The target is a rhodanese-related sulfurtransferase from Romboutsia lituseburensis: MKFFYDLFKGKKYSDIDGEELKEMIKNDKKLILLDVRSKGEHSSFNIPKSKNIPLGELSLSLDKLKSYKDRNIVVYCASGARSRSGAKILTKNGFENVYNLKGGVYSYKK

The starting binder was this nanobody: QVQLVESGGGLVQPGRSLRLSCAASGYSISVRVFAWYRQAPGKQRELVASIGILGKAEYADSVKGRFTISRDNGKNTVYLQMNSLKPEDTAVYYCNVNHSNYWGQGTQVTVSS

In silico complex, binder last:
């Protein structure tokens, strides 16, 4: 079953860099920014107007995001690793407009 | 919601050119990544080219220097200019938004001597 699932699913999100994120924020006022870092990390430093759902809680919190399935969602973390996992969770659960911020939050703030 | 319609395919001789179009319909402002894929008979669908939000293009090694992806956000259309076509480029070509599950009918490109 997993074998057919992996062949069918493939990678279903796009990687973007910080400059691309700036363009998205400028031109899509309904963009959802999702920080999958810990609450402590989010509180100390984040991208303004981000939602914070730590990665370990994301699968159980999908109800909170289901109204955003038609919106562009950019997932980010510190370096990009946790947010790749978050993006995969979202795409496996019917989110079709998912982006991963390469290089994490610091690639945006430069 | 977004519908993608590919066109511009055909039968051509090796060395000739074709320009494929991908017309999208849906909400107008597109801050999205687009790609062209192709699938030859009996083979898996493969990525050919992609174009980012700021227009940066990437290509499969087999088409570099011959194919050019571009976008016209005003016409809500993505293009694939295919020059110096070879028989191994024969395939059904599909455009795709954000590497999603949505696939149209595609457009057939046949390169034969």
């Amino acid at each position: 079953m997993k074998f057919f699932y992996d062949l069918f699913k493939g990678k279903k999100y796009s990687d973007i860099d910080g400059e691309e994120l700036k363009e998205m924020i400028k031109n899509d006022k309904k963009l959802i920014l999702l920080d999958v870092r810990s609450k402590g990390e989010h509180s100390s430093f984040n991208i303004p107007k981000s939602k914070n759902i730590p990665l370990g809680e994301l699968s159980l919190s999908l109800d909170k995001l289901k109204s955003y399935k038609d919106r562009n969602i950019v997932v980010y973390c510190a370096s990009g690793a946790r947010s790749r996992s978050g993006a995969k969770i979202l795409t496996k659960n019917g989110f079709e407009n998912v982006y991963n911020l390469k290089g994490g939050v610091y690639s945006y703030k430069k | 919601q977004v519908q993608l319609v590919e066109s511009g395919g055909g039968l051509v001789q090796p060395g000739r050119s074709l320009r494929l179009s991908c017309a999208a319909s849906g909400y107008s402002i597109s801050v999205r990544v687009f790609a062209w894929y192709r699938q030859a008979p009996g083979k898996q669908r493969e990525l050919v080219a992609s174009i980012g939000i700021l227009g940066k293009a990437e290509y499969a090694d087999s088409v570099k220097g011959r194919f050019t992806i571009s976008r016209d956000n005003g016409k809500n259309t993505v293009y694939l200019q295919m020059n110096s076509l070879k028989p191994e480029d024969t395939a059904v070509y599909y455009c795709n938004v954000n590497h999603s599950n949505y696939w149209g009918q595609g457009t057939q490109v046949t390169v034969s001597s």

Residues are numbered sequentially along each chain, not by an antibody scheme. The nanobody's CDR2 lay against a target helix bearing Glu19, Glu20, Glu23 and Met24. CDR1 ran from that helix to the target's strand residues Ser14 and Tyr99, where binder Asn98 of CDR3 also sat, and the rest of CDR3 reached the target's Lys12 and Glu96.

All structures and binding outcomes here were computed, and none was measured. Each round was compared with the reference, the best design up to that point.

## Round 1: Ser100→Val

Binder Ser100, in CDR3, only grazed target Glu96. With valine, predicted binding was about the same, and the reference stayed. Val100 packed against Glu96 and the pose shifted, but a hydrophobic group beside a carboxylate probably had little to offer.

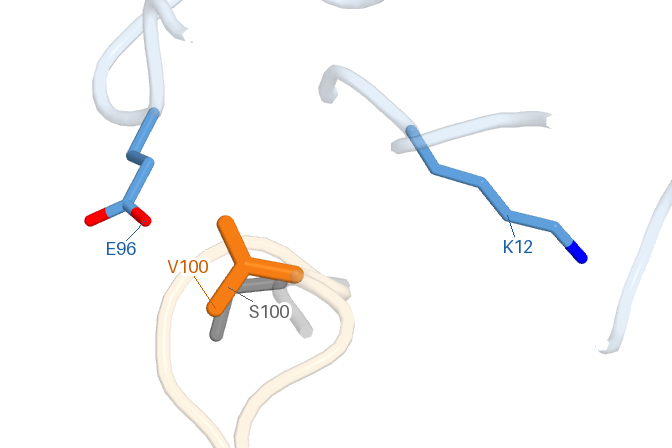
Ser100→Val near target Lys12 and Glu96, with the old side chain gray, the new one orange and target residues blue. The close-ups each come from a single predicted structure, whose polar contacts are dashed; the text counts only contacts that most of the models share.

## Round 2: Val31→His

Binder Val31, in CDR1, rested on target Met24, Asn27 and Asp28. The histidine variant was predicted to bind more weakly and was dropped. It had no reliable pose, but the ring may have been too large for a spot that fitted a small, branched side chain.

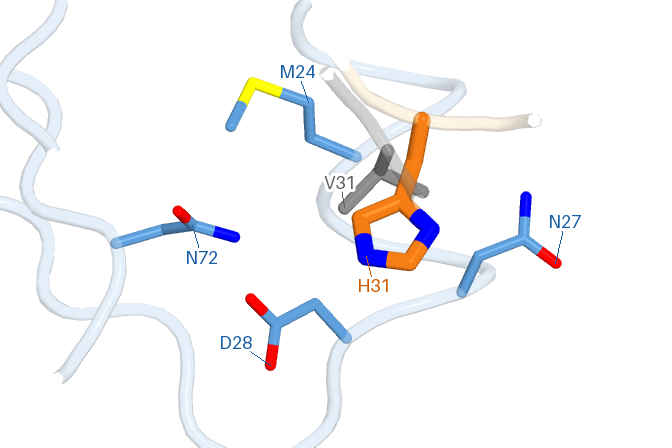
Val31→His with target Met24, Asn27, Asp28 and Asn72.

## Round 3: Asn101→Asp

In CDR3, binder Asn101 hydrogen-bonded to target Lys12. The predicted effect was neutral, so asparagine stayed. Asp101 packed against Lys12 and formed a salt bridge with it. Exposed ion pairs often barely repay the cost of shedding water, which may apply here.

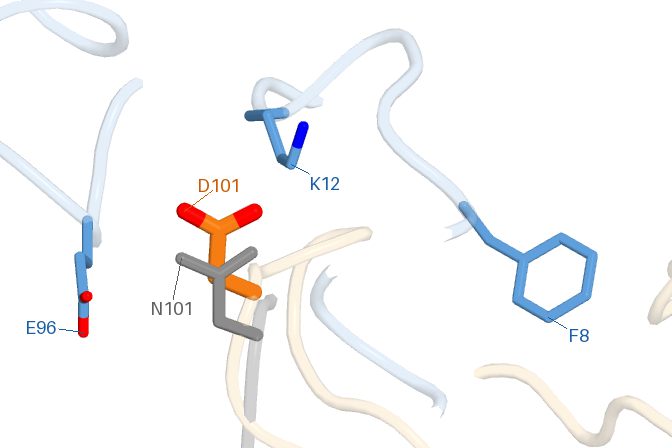
Asn101→Asp with target Phe8, Lys12 and Glu96.

## Round 4: His99→Asn

Binder His99, also in CDR3, brushed the target stretch from Lys11 to Ser14. The modelled interface deteriorated, and the substitution was discarded. No dependable pose emerged, and such light contacts hardly explain the loss.

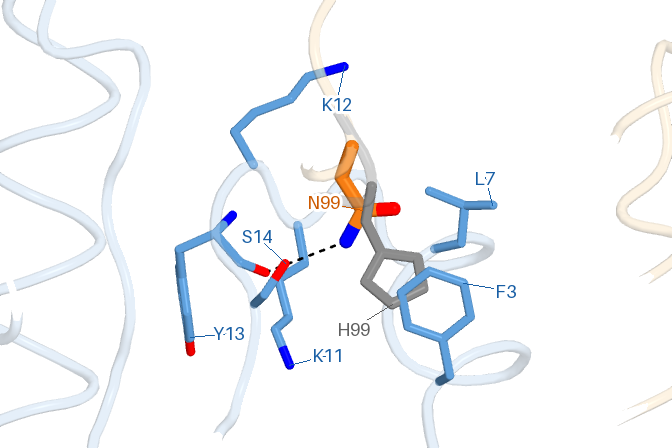
His99→Asn beside target Lys11, Lys12, Tyr13 and Ser14.

## Round 5: Ile53→Arg

Binder Ile53, in CDR2, packed against target Glu20, Glu23 and Met24, with a backbone hydrogen bond to Glu20. The predicted effect was strongly negative, leaving the reference unchanged. The variant could not be placed with confidence. Although acidic neighbours might seem to invite arginine, isoleucine probably suited the methionine and the nonpolar stems of the glutamates better.

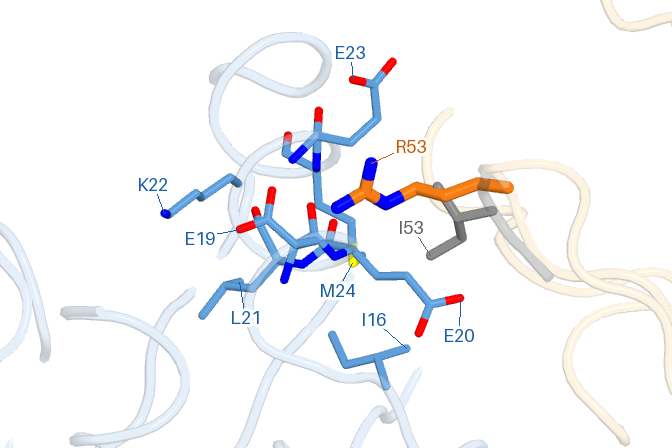
Ile53→Arg, laid onto the earlier design's pose, with target Glu19, Glu20, Glu23 and Met24.

## Round 6: Ile29→Val, His99→Asn, Asn101→Pro

Binder Ile29, in CDR1, had no consistent target contact, His99 skimmed target Lys11 to Ser14, and Asn101 hydrogen-bonded to target Lys12. Predicted binding weakened, and none of the three was kept. The pose was uncertain. His99→Asn had been unfavourable alone, so it may account for the loss, but the other substitutions could not be judged separately.

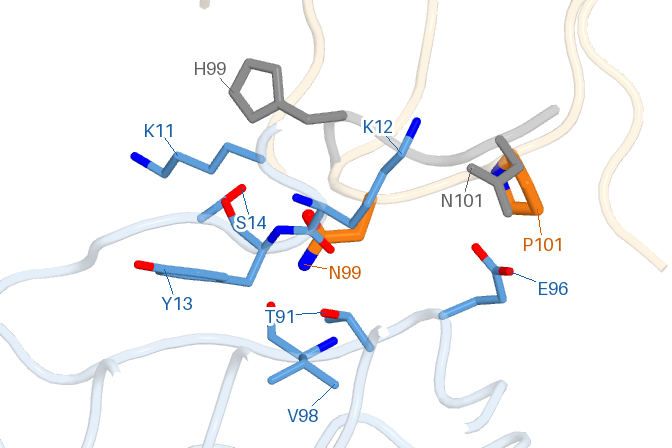
His99→Asn and Asn101→Pro, laid onto the earlier design's pose, with target Lys11 to Ser14 and Glu96.

## Round 7: Ser30→Arg

Binder Ser30, in CDR1, made no lasting contact with the target. The arginine variant was predicted to bind more tightly and became the reference. Arg30 packed against target Asn27, and the pose shifted. Its length presumably let it reach a surface that serine could not, and its charge may have suited the acidic helix.

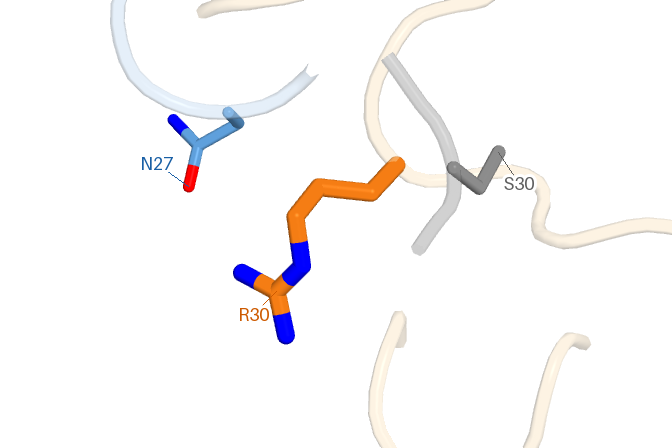
Ser30→Arg with target Asn27.

## Round 8: Val31→Thr, Asn98→Asp, Asn101→Ile

Binder Val31 lay on target Met24, Asn27 and Asp28, and its backbone now hydrogen-bonded to target Tyr99. Binder Asn98 hydrogen-bonded to the target's Ser14 and Val98 backbone and packed on its Tyr99, while Asn101 only grazed target Tyr5 and Lys12.

The modelled interface deteriorated sharply, and the set was rejected. No trustworthy pose remained. Asp98 is a plausible suspect, since aspartate lacks the amide's hydrogen-bond donor and adds a charge, but it was not tested alone.

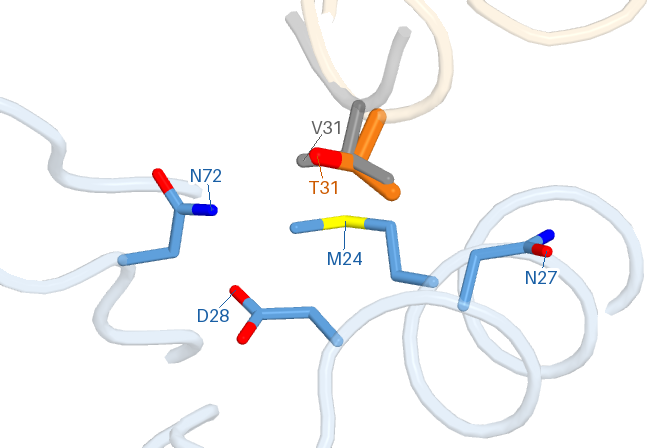
Val31→Thr with target Met24, Asn27, Asp28 and Asn72.

## Round 9: Val33→Leu

Binder Val33, in CDR1, packed against target Ser14. The predicted effect was negative, so valine stayed. Leu33 still touched Ser14, and binder Tyr102 gained a hydrogen bond to target Glu96. The contacts do not explain the loss, though leucine may have been too long to sit comfortably against the strands.

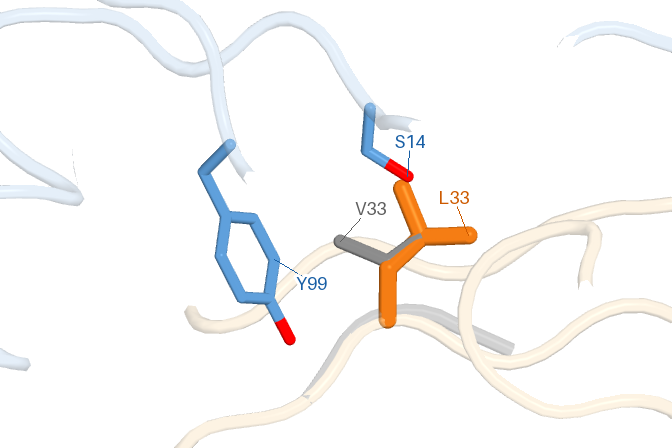
Val33→Leu with target Ser14 and Tyr99.

## Round 10: Arg32→Gln

Binder Arg32, in CDR1, made only glancing contact with target Asn72, Asn97 and Tyr99. The glutamine variant was predicted to bind much more weakly and was dropped. It found no convincing pose, suggesting that arginine's reach or charge mattered more than its sparse contacts implied.

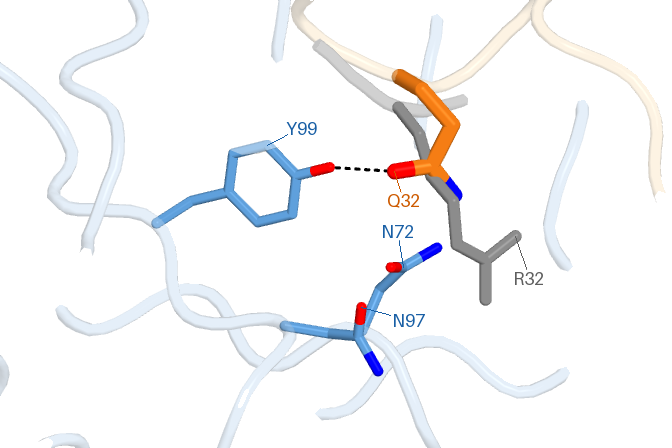
Arg32→Gln with target Asn72, Asn97 and Tyr99.

## Round 11: Leu54→Tyr

In CDR2, binder Leu54 lay against target Glu19, Glu20 and Glu23. Predicted binding became far weaker, and leucine was retained. The variant's placement was unreliable, but a rigid aromatic ring may have fitted the helix surface less well than an aliphatic side chain.

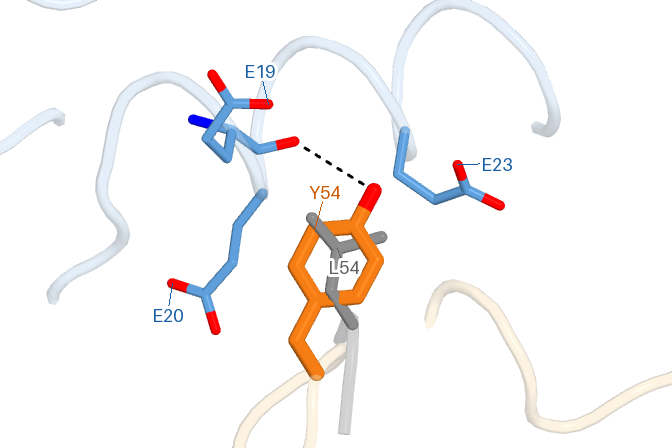
Leu54→Tyr with target Glu19, Glu20 and Glu23.

## Round 12: His99→Arg

Binder His99 still only skimmed target Lys11 to Ser14. The modelled interface was essentially as good as before, and the reference stood. Arg99 packed against Lys11 and Lys12 but brought its positive charge close to Lys11, so added contact and repulsion may have cancelled.

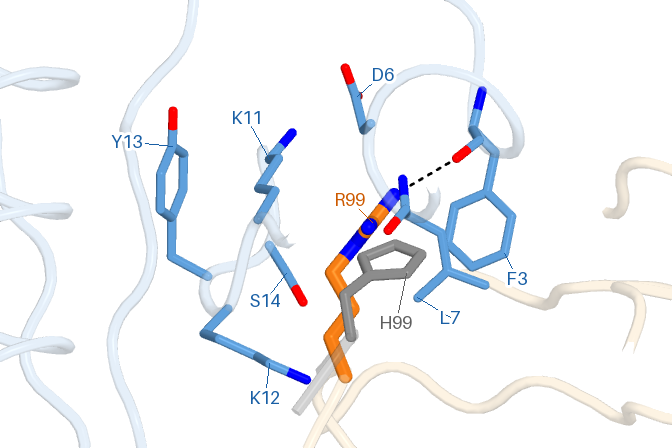
His99→Arg beside target Lys11, Lys12, Tyr13 and Ser14.

## Round 13: Val31→Thr, Asn101→Gly, Tyr102→Trp

Binder Val31 sat on target Met24, Asn27 and Asp28, with its backbone bond to target Tyr99. In CDR3, Asn101 lightly touched target Tyr5 and Lys12, and Tyr102 had no persistent contact. The predicted effect was positive, and all three entered the new reference.

Thr31 kept valine's packing partners, the Gly101 backbone hydrogen-bonded to target Glu96, and Trp102 packed against target Lys2 and Glu96. Binder Arg32 gained a hydrogen bond to target Asn97, while Val33 gained packing and a backbone bond with target Tyr99. Glycine's flexibility and tryptophan's broad ring may have helped CDR3 settle, but the credit belongs to the set. Thr31's presence here also suggests it was not the main problem in round 8.

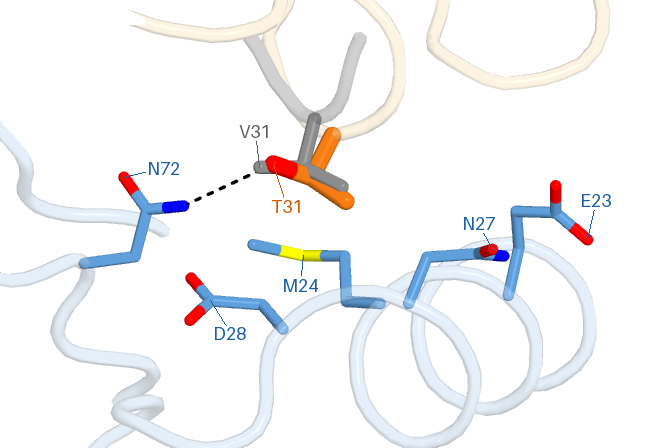
Val31→Thr with target Glu23, Met24, Asn27, Asp28 and Asn72.

## Round 14: Arg32→Gln

In this reference, binder Arg32 hydrogen-bonded to target Asn72 and Asn97. The predicted effect of glutamine was strongly negative, and arginine stayed. Gln32 bonded to target Asn72 and Tyr99, the backbone bond to Tyr99 passed from binder Val33 to Thr31, and binder His99 packed on target Ser14. As in round 10, a shorter, neutral side chain seemed a poor replacement, even though it could still hydrogen-bond.

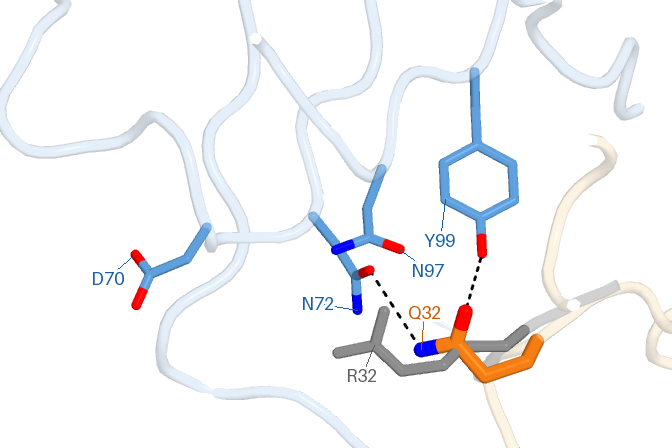
Arg32→Gln with target Asp70, Asn72, Asn97 and Tyr99.

## Round 15: Arg30→Ser, Arg32→Lys, Trp102→Tyr

Binder Arg30 packed on target Asn27, Arg32 hydrogen-bonded to target Asn72 and Asn97, and Trp102 lay against target Lys2 and Glu96. The variant was predicted to bind far more weakly and was discarded. It had no well-defined pose. Lysine preserved the charge at position 32, but with two earlier substitutions also reversed, its own effect is unknown.

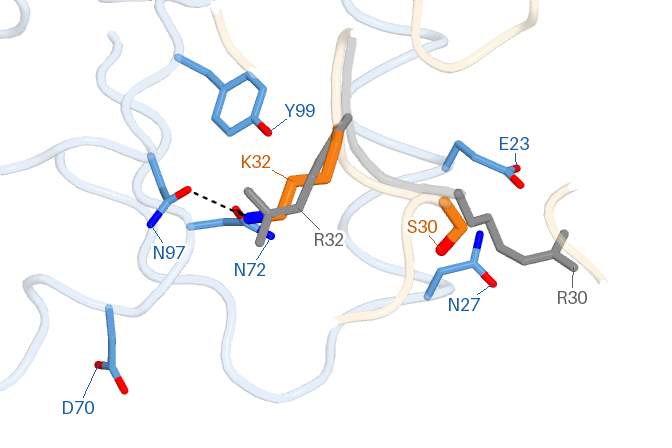
Arg32→Lys and Arg30→Ser with target Glu23, Asn27, Asp70, Asn72, Asn97 and Tyr99.

## Round 16: Thr31→Val, Val33→Pro, Trp102→Tyr

Binder Thr31 rested on target Met24, Asn27 and Asp28, and Trp102 on target Lys2 and Glu96. Binder Val33 packed on target Ser14 and Tyr99, with a backbone bond to the latter. The modelled interface deteriorated greatly, so the reference held. No credible pose was found. Proline lacks a backbone NH and could have disrupted the pairing with Tyr99, although the two reversions may also have contributed.

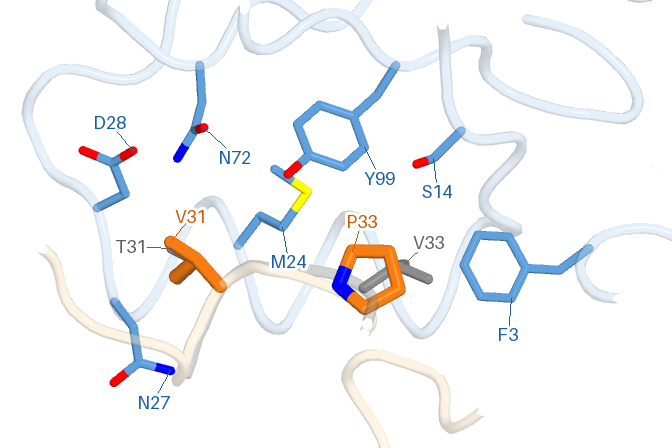
Thr31→Val and Val33→Pro with target Ser14, Met24, Asn27, Asp28 and Tyr99.

## Round 17: Tyr27→Ile

Binder Tyr27, in CDR1, had no regular contact with the target. The isoleucine variant was predicted to bind much more tightly and became the reference. Ile27 made no steady contact either, but the pose shifted. Binder Arg32 packed on target Asn72 and lost its bond to Asn97, while Trp102 came to rest on target Asp70 and Asn97. The benefit was probably indirect, perhaps through a change in how CDR1 was shaped.

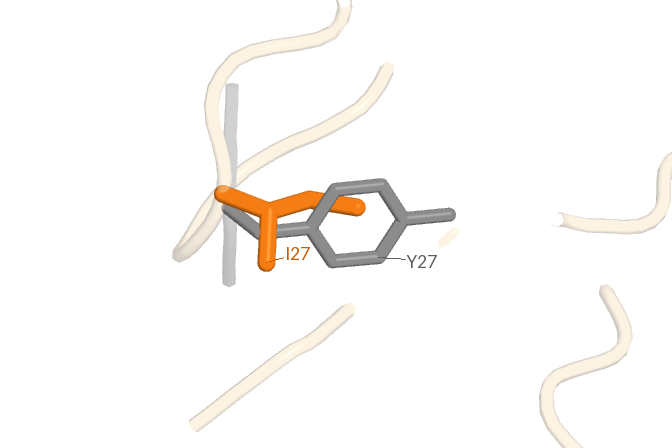
Tyr27→Ile, with no target residue close enough to be drawn.

The best design overall came from this round and carried Tyr27→Ile, Ser30→Arg, Val31→Thr, Asn101→Gly and Tyr102→Trp. It had a confidently modelled interface and was predicted to bind far more tightly than the starting nanobody.

Its sequence was: QVQLVESGGGLVQPGRSLRLSCAASGISIRTRVFAWYRQAPGKQRELVASIGILGKAEYADSVKGRFTISRDNGKNTVYLQMNSLKPEDTAVYYCNVNHSGWWGQGTQVTVSS

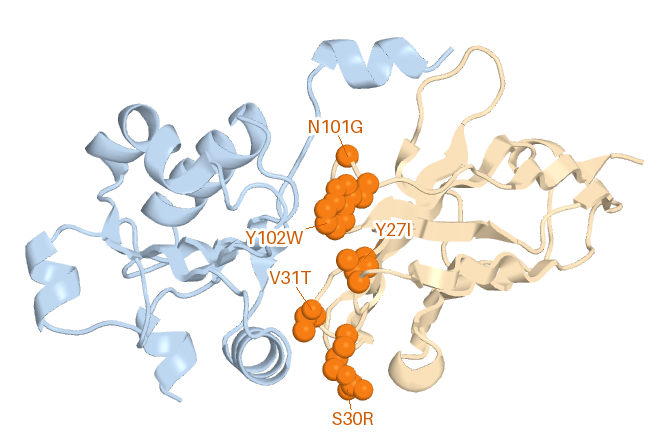
The final complex, with the target pale blue, the binder pale orange and side chains that differ from the start as orange spheres.

On the target's acidic helix, the predictions favour aliphatic side chains at binder positions 53 and 54, against Glu19, Glu20, Glu23 and Met24. Positive charge suited position 30, where arginine finally packed on target Asn27 and formed a salt bridge with Glu23. Position 31 took a small, branched residue against target Met24, Asn27 and Asp28.

At the strands, they favour binder Val33 and Asn98 against target Ser14 and Tyr99, with Arg32 beside target Asn72. Gly101 and Trp102, gained together with Thr31, suited the target's Glu96, Asn97 and Asp70. Isoleucine was preferred to tyrosine at binder position 27 despite lying outside the contact surface.

The predictions argue against extra bulk at binder positions 31, 33 and 54, arginine at 53, glutamine at 32 and asparagine at 99. Adding charge opposite the target's Lys11 and Lys12 brought no predicted gain.